The target is a DUF7344 domain-containing protein from the salt-loving archaeon Haloarcula, possibly just one domain of it.

Target sequence: MKRERDGPDLLSGSDSWELGDDVAPLPSQLFKALAGPRRCHVLAILLDRPNISVDELTDIIVGWQTTIDGPSGPDEWAQVKIELVHAHLPLLDDMGLVAFDDREGEVQLQSLADPVEHAIRFAEQYERVLDRSGRQTE

Its site combines the helical acids Asp93 and Asp94, strands carrying Ala99 and Gln108, and loops that include Leu19 through Ala24, Arg103 and Gln110. The binder is a nanobody, numbered sequentially along its chain, with three binding loops, CDR1 to CDR3.

Starting nanobody: QVQLVESGGGLVQAEGSLRLSCLVSGDGFSRYAYGWYRQAPGKQREFVARIYSNGRTKYADSVRGRFTISKDNSKKTLYLQMGSLQPEDTAVYYCRLITGGDYWGQGTQVTVSS

All structures and outcomes here are computed, and none has been measured. Every substitution is made in the nanobody, on the best version so far, called the working design.

Is a design with Arg31Tyr, Tyr52Leu and Tyr103Leu worth pursuing? Arg31 in CDR1 grazes target Asp22, while Tyr103 in CDR3 has no steady partner. Tyr52 in CDR2 hydrogen-bonds to target Asp93 and rests against Ala99 and Gln110. No, it is predicted to bind far worse, with no reliable pose. Leucine lacks tyrosine's hydroxyl and ring, a plausible cost at 52, though the other changes may contribute.

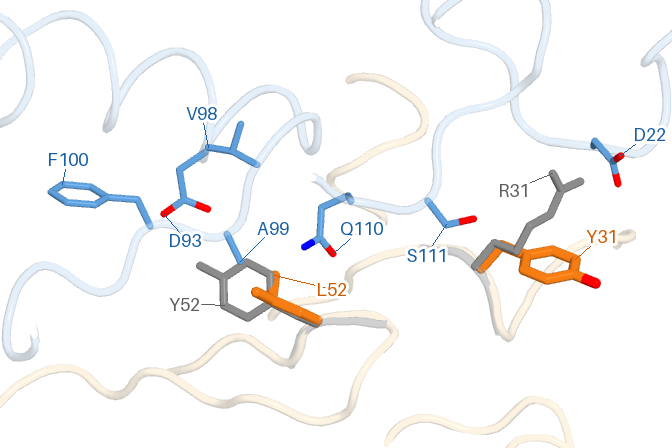
Arg31Tyr and Tyr52Leu on the earlier pose near target Asp22, Asp93 and Gln110, with old side chains gray, new ones orange and target residues blue. The close-ups each come from a single predicted structure, whose polar contacts are dashed; the text goes by what most predictions agree on, which may be fewer bonds.

How do Arg50Thr, Arg96Lys and Gly100Ser affect affinity? Arg50 in CDR2 forms salt bridges with target Asp93 and Asp94. In CDR3, Arg96 pairs with Asp94 and Gly100 skims Gln29 and Met95. Predicted affinity falls sharply, and the binder cannot be placed confidently. Threonine removes a positive charge facing both acids, which is a likely contributor.

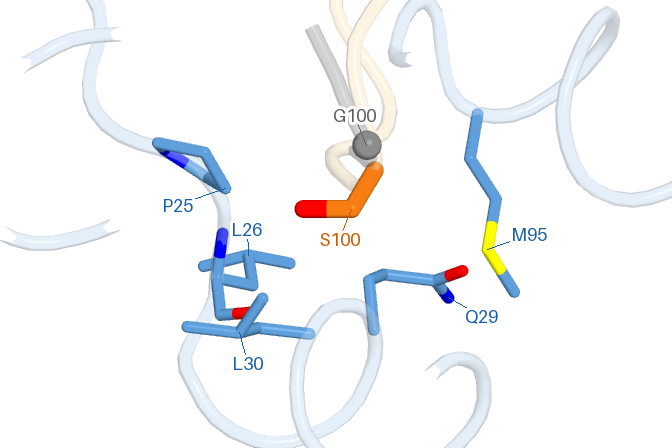
Gly100Ser on the earlier pose, near target Leu26, Gln29 and Met95.

Do Arg56Tyr, Thr99Phe and Gly100Ile make a weaker or stronger partner? Arg56 in CDR2 has no lasting contact, and CDR3's Thr99 and Gly100 both brush target Met95. Much weaker, the prediction suggests, and no convincing pose emerges. Two bulky neighbors may crowd CDR3 or distort a bend that needs glycine.

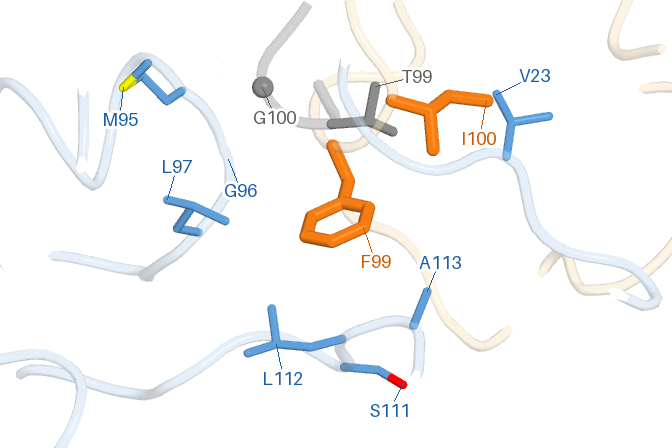
Thr99Phe and Gly100Ile with target Val23, Met95 and Leu97.

Is Arg31Ala worthwhile alone? The arginine only just reaches target Asp22. No, modelled binding is far worse and the pose uncertain. So faint a contact does not explain the loss, although a positive charge may help at a distance beside this acidic loop.

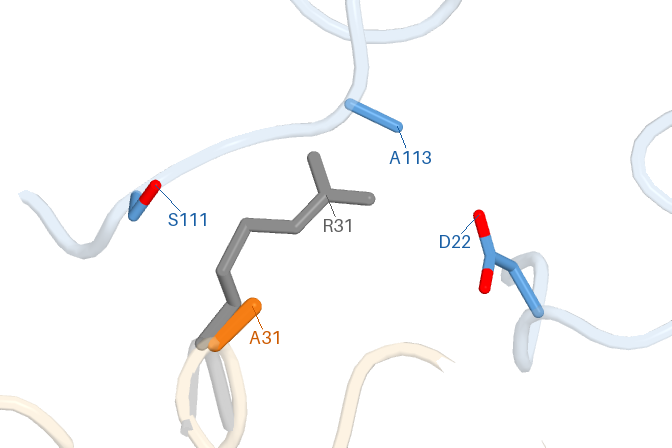
Arg31Ala on the earlier pose, near target Asp22.

What happens to affinity when Arg31Ala comes with Gly28Arg and Asn54Ser? Gly28 in CDR1 has no steady contact, Arg31 grazes target Asp22, and Asn54 in CDR2 grazes Gln108. Predicted affinity increases, and this becomes the working design. Arg28 lies against target Leu19 and hydrogen-bonds to the backbone of Gly20 and Asp22. Ala31 nestles against Asp21, while Ser54 lightly meets Gln108 and Gln110. Since Arg31Ala fares badly alone, its companions evidently matter, most plausibly because Arg28 gives CDR1 a new anchor.

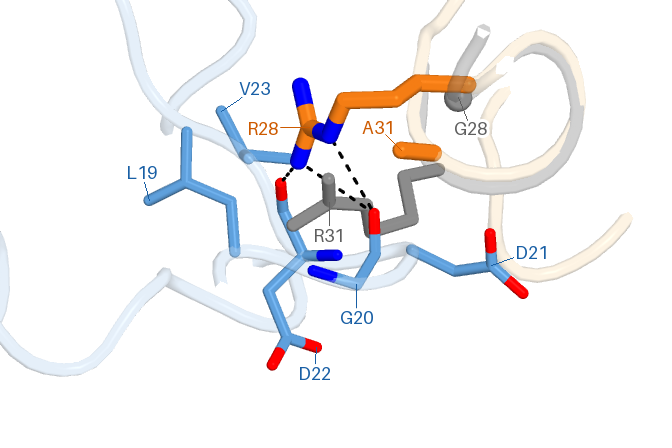
Arg31Ala and Gly28Arg by target Leu19 through Val23, with the old binder laid onto the new pose.

Is a design with Ser53Gly, Ile98Leu and Gly101Ser a weaker or stronger partner? Ser53 in CDR2 skims target Val23 and Gln110. In CDR3, Ile98 presses on Asp94 and Gly101 brushes Gln29. Far weaker, by prediction, with no dependable pose. Adding or removing glycine alters backbone freedom, and leucine branches differently from isoleucine, so loop shape may be responsible.

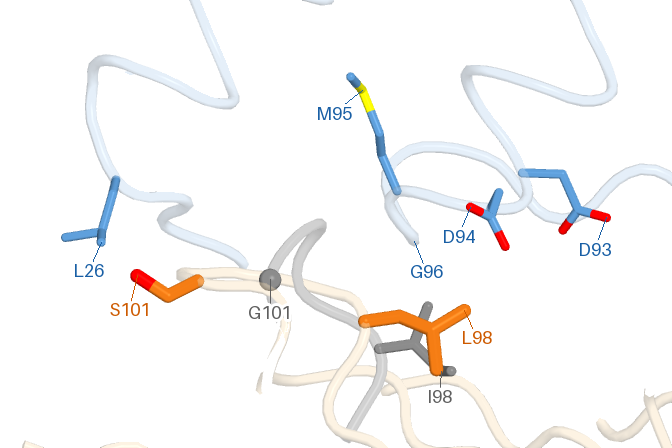
Ile98Leu and Gly101Ser near target Leu26, Asp94 and Met95.

Are Arg28Gln, Tyr52Met and Lys58Tyr worth keeping? Arg28 holds the target's Leu19 loop and Tyr52 bonds to Asp93. Lys58 in CDR2 forms a salt bridge with Asp93 and a hydrogen bond to Phe100's backbone. No, expected binding is much worse, and the model finds no clear placement. Two positive charges and a hydrogen-bonding ring disappear together, and any could matter on this acidic surface.

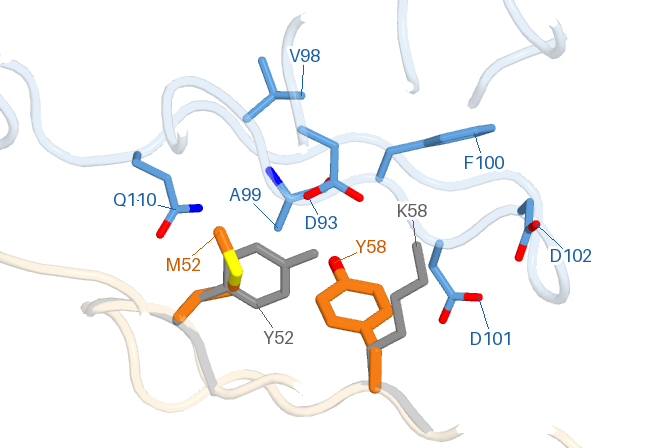
Tyr52Met and Lys58Tyr on the earlier pose, near target Asp93, Ala99 and Phe100.

Where do Arg28Gly, Ala31Asn and Arg96Asp take affinity? Arg28 and Ala31 sit against the target's Leu19 loop, and Arg96 pairs with Asp94. Computed affinity drops steeply, leaving no trustworthy pose. Glycine gives up the CDR1 anchor, and an aspartate at 96 probably repels the acid that arginine attracts.

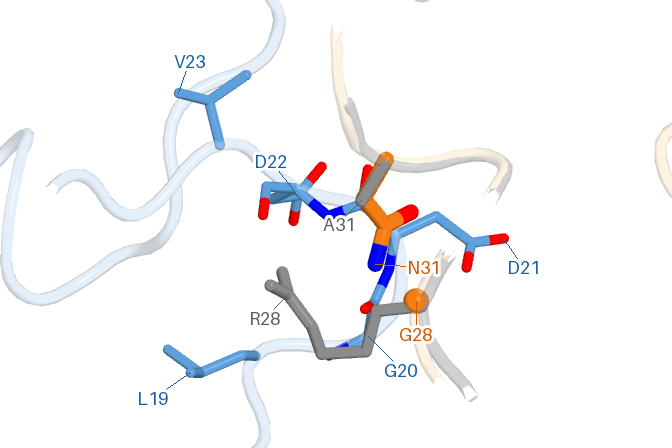
Ala31Asn and Arg28Gly on the earlier pose, beside target Leu19 through Val23.

Do Ser30Phe, Arg50Lys and Arg56Gln weaken or strengthen the pairing? Ser30 in CDR1 hydrogen-bonds to target Asp21, Arg50 bridges Asp93 and Asp94, and Arg56 now pairs with Glu106. Apparently neither: predicted binding is about the same, so the working design stays. Phe30 leans on Asp21, Gln56 hydrogen-bonds to Gln108 and Gln110, and Ser54's backbone gains a bond to Gln110. Lys50, however, pairs only with Asp93, and Lys58 loses its salt bridge. Gains and losses may cancel.

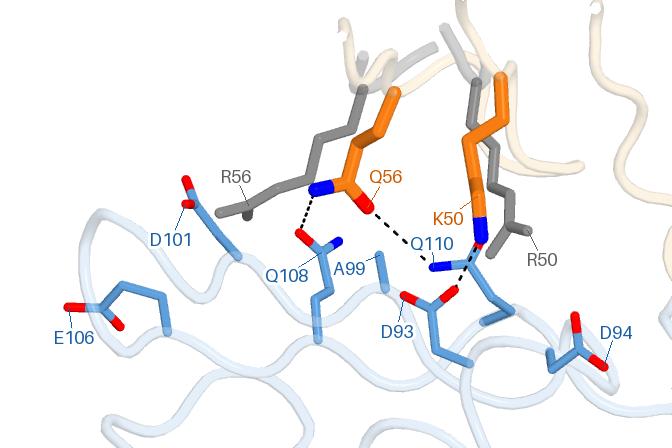
Arg56Gln and Arg50Lys with target Asp93, Asp94, Glu106, Gln108 and Gln110.

Is Ser30Pro worth pursuing, given serine's hydrogen bond to target Asp21? Yes, it is predicted to bind better, and it joins the working design. Pro30 rests against Asp21, and Ser54's backbone gains a hydrogen bond to Gln110. The serine bond seems dispensable, and proline's rigid ring may hold CDR1 in a shape that fits.

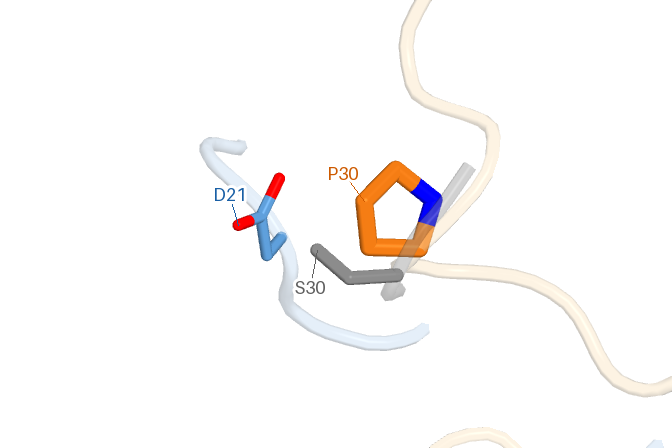
Ser30Pro beside target Asp21.

What do Arg56Ile, Ile98Val and Thr99Ile do to affinity? Arg56 currently pairs with target Asp101 and hydrogen-bonds to Gln108. Ile98 presses on Asp94, while Thr99 skims Gln29, Asp94 and Met95. Modelled affinity rises, and all three are carried forward. Ile56 sits against target Ala99 and Gln108, Val98 keeps the Asp94 contact, and Ile99 touches only lightly. Tyr52 now also reaches target Val98, and Gly100's backbone bonds to Gln29. A snug nonpolar contact may serve better than a salt bridge that shifts between partners, though no substitution can be credited alone.

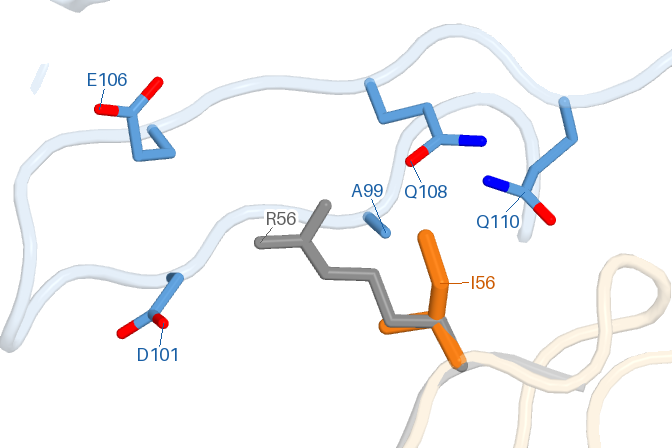
Arg56Ile among target Ala99, Asp101, Glu106 and Gln108.

Do Tyr52Arg, Val98Asp and Ile99His give a weaker or stronger partner? Tyr52 bonds to target Asp93 and covers Val98, Ala99 and Gln110. The binder's Val98 rests on Asp94, with Ile99 at the fringe. Much weaker, it appears from the prediction, which settles on no pose. Asp98 would put like charges together, and arginine may fit poorly in the ring's place.

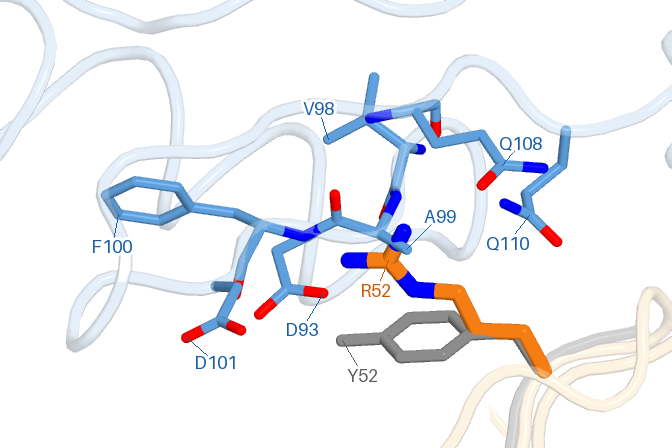
Tyr52Arg on the earlier pose, near target Asp93, Val98, Ala99 and Gln110.

Is the combination of Arg50Lys, Tyr52Gln and Ile99Leu worth pursuing? Arg50 engages both central target acids, Tyr52 links Asp93 to the nearby strand, and Ile99 brushes Leu26, Gln29, Asp94 and Met95. No, predicted binding is far worse. Gln52 bonds to target Asp93 and the backbone of Asp93 and Val98, but Lys50 pairs only with Asp93 and Leu99 just grazes Leu26. The binder's Val98 shifts from Asp94 to Met95, and Gly100 loses a backbone bond to Asp94. That loosened hold on Asp94 may be the cost, though Lys50 is tolerated in the earlier design with Phe30 and Gln56.

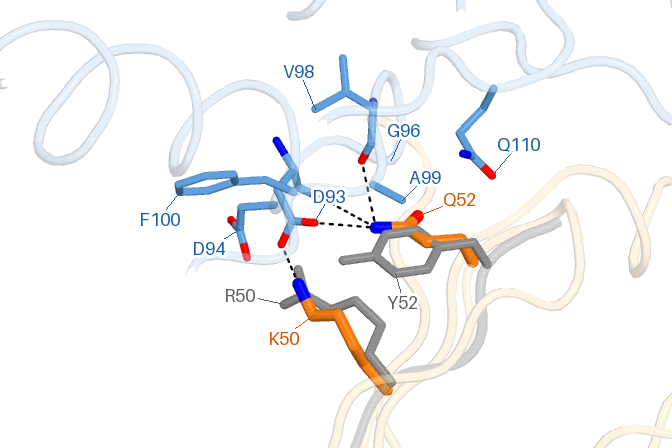
Tyr52Gln and Arg50Lys with target Asp93, Asp94, Val98 and Gln110.

How does affinity respond to Ala33Pro, Ser53Gly and Tyr103Leu? All three touch the target faintly: Ala33 in CDR1 at Gly96, Ser53 at Val23 and Gln110, and Tyr103 at Leu26. Expected affinity decreases greatly, with no credible pose. The contacts do not explain this, but proline and glycine could disturb the binder's own shape.

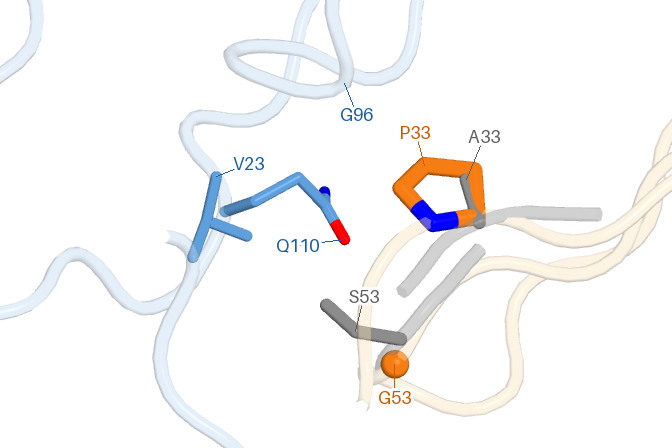
Ala33Pro and Ser53Gly near target Val23, Gly96 and Gln110.

Is the binder weaker or stronger with Arg50Ile, Ser54Thr and Ile99Leu? Arg50 bridges target Asp93 and Asp94, Ser54 bonds to Gln110 through both backbone and side chain, and Ile99 makes glancing contacts. Far weaker, according to the model. Ile50 finds no steady partner, Thr54 keeps only the side-chain bond to Gln110, and Leu99 lies against Pro25. Tyr52 also slips off target Val98. Losing the charge at 50 is the likeliest cause, although Leu99 appears in another poor design too.

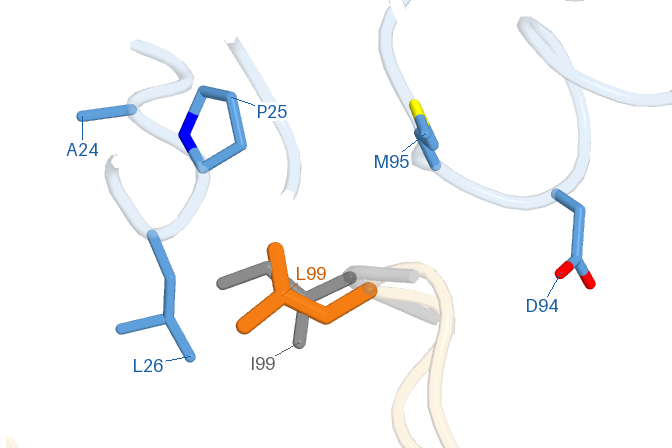
Ile99Leu near target Pro25, Leu26, Asp94 and Met95.

Do Arg28Thr, Pro30Thr and Tyr52Trp merit pursuing? Arg28 and Pro30 meet the target's Leu19 loop, and Tyr52 bonds to Asp93. No, computed binding is much worse and the placement unreliable. The threonines give up arginine's reach and proline's rigidity, while tryptophan is bulkier than tyrosine and lacks its hydroxyl. Any of these could contribute.

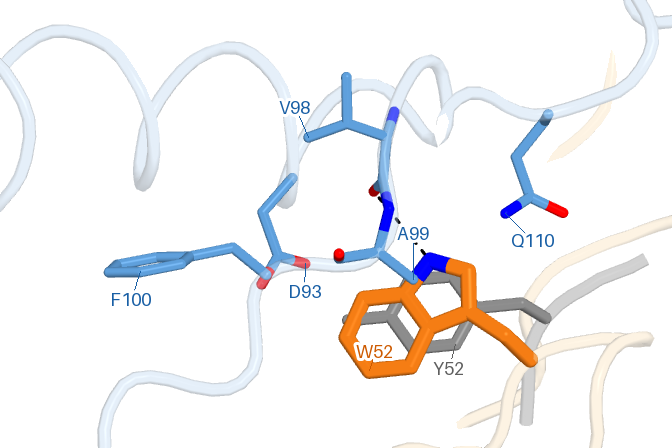
Tyr52Trp with target Asp93, Val98, Ala99 and Gln110.

What effect does Arg28Lys have on affinity? Arg28 lies along target Leu19 and bonds to the backbone of Gly20 and Asp22. Predicted affinity falls sharply, and no firm pose remains. Lysine keeps the charge, so the position probably needs arginine's broad, flat tip, which can donate hydrogen bonds to separate backbone oxygens.

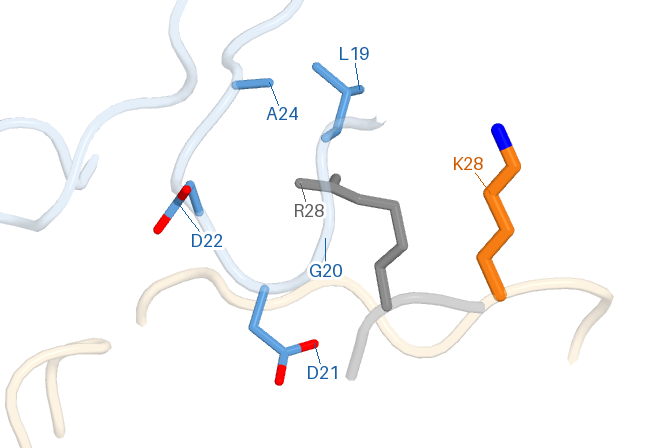
Arg28Lys on the earlier pose, near target Leu19, Gly20 and Asp22.

The best design overall carries Gly28Arg, Ser30Pro, Arg31Ala, Asn54Ser, Arg56Ile, Ile98Val and Thr99Ile. It is predicted to bind far better than the start, with moderate confidence in its interface.

Final nanobody: QVQLVESGGGLVQAEGSLRLSCLVSGDRFPAYAYGWYRQAPGKQREFVARIYSSGITKYADSVRGRFTISKDNSKKTLYLQMGSLQPEDTAVYYCRLVIGGDYWGQGTQVTVSS

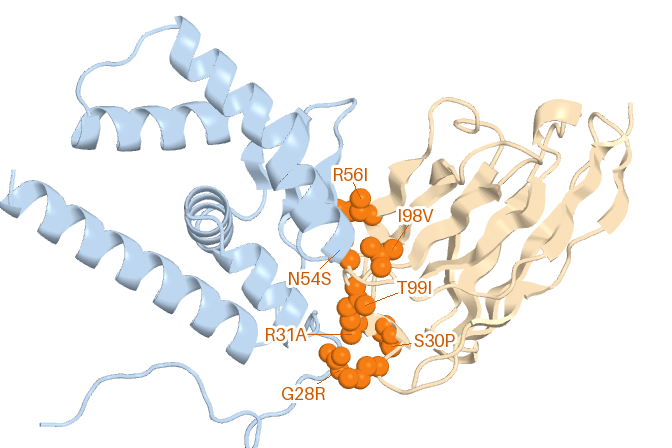
The final complex, with the target pale blue, the binder pale orange and side chains that differ from the start as orange spheres.

The predictions favor positive charges around target Asp93 and Asp94, supplied by Arg50, Lys58 and Arg96, with Tyr52 bonding to Asp93 and covering the adjacent strand. At the target's Leu19 loop, they favor arginine specifically at 28, with compact Pro30 and Ala31 against Asp21. The alanine is favored only in company, having fared badly alone.

Elsewhere, the preferred binder offers a small polar Ser54 to target Gln110, a nonpolar Ile56 to Ala99 and Gln108, and Val98 and the Gly100 backbone to Asp94. Framework Asp61 pairs with target Arg103, though it is never varied. The predictions discourage acids facing Asp94, an uncharged residue at 50, replacements for Tyr52 and bulk at 100, but that evidence comes from combined substitutions. Their clearest single warning is against lysine at 28, where charge alone does not appear to be enough.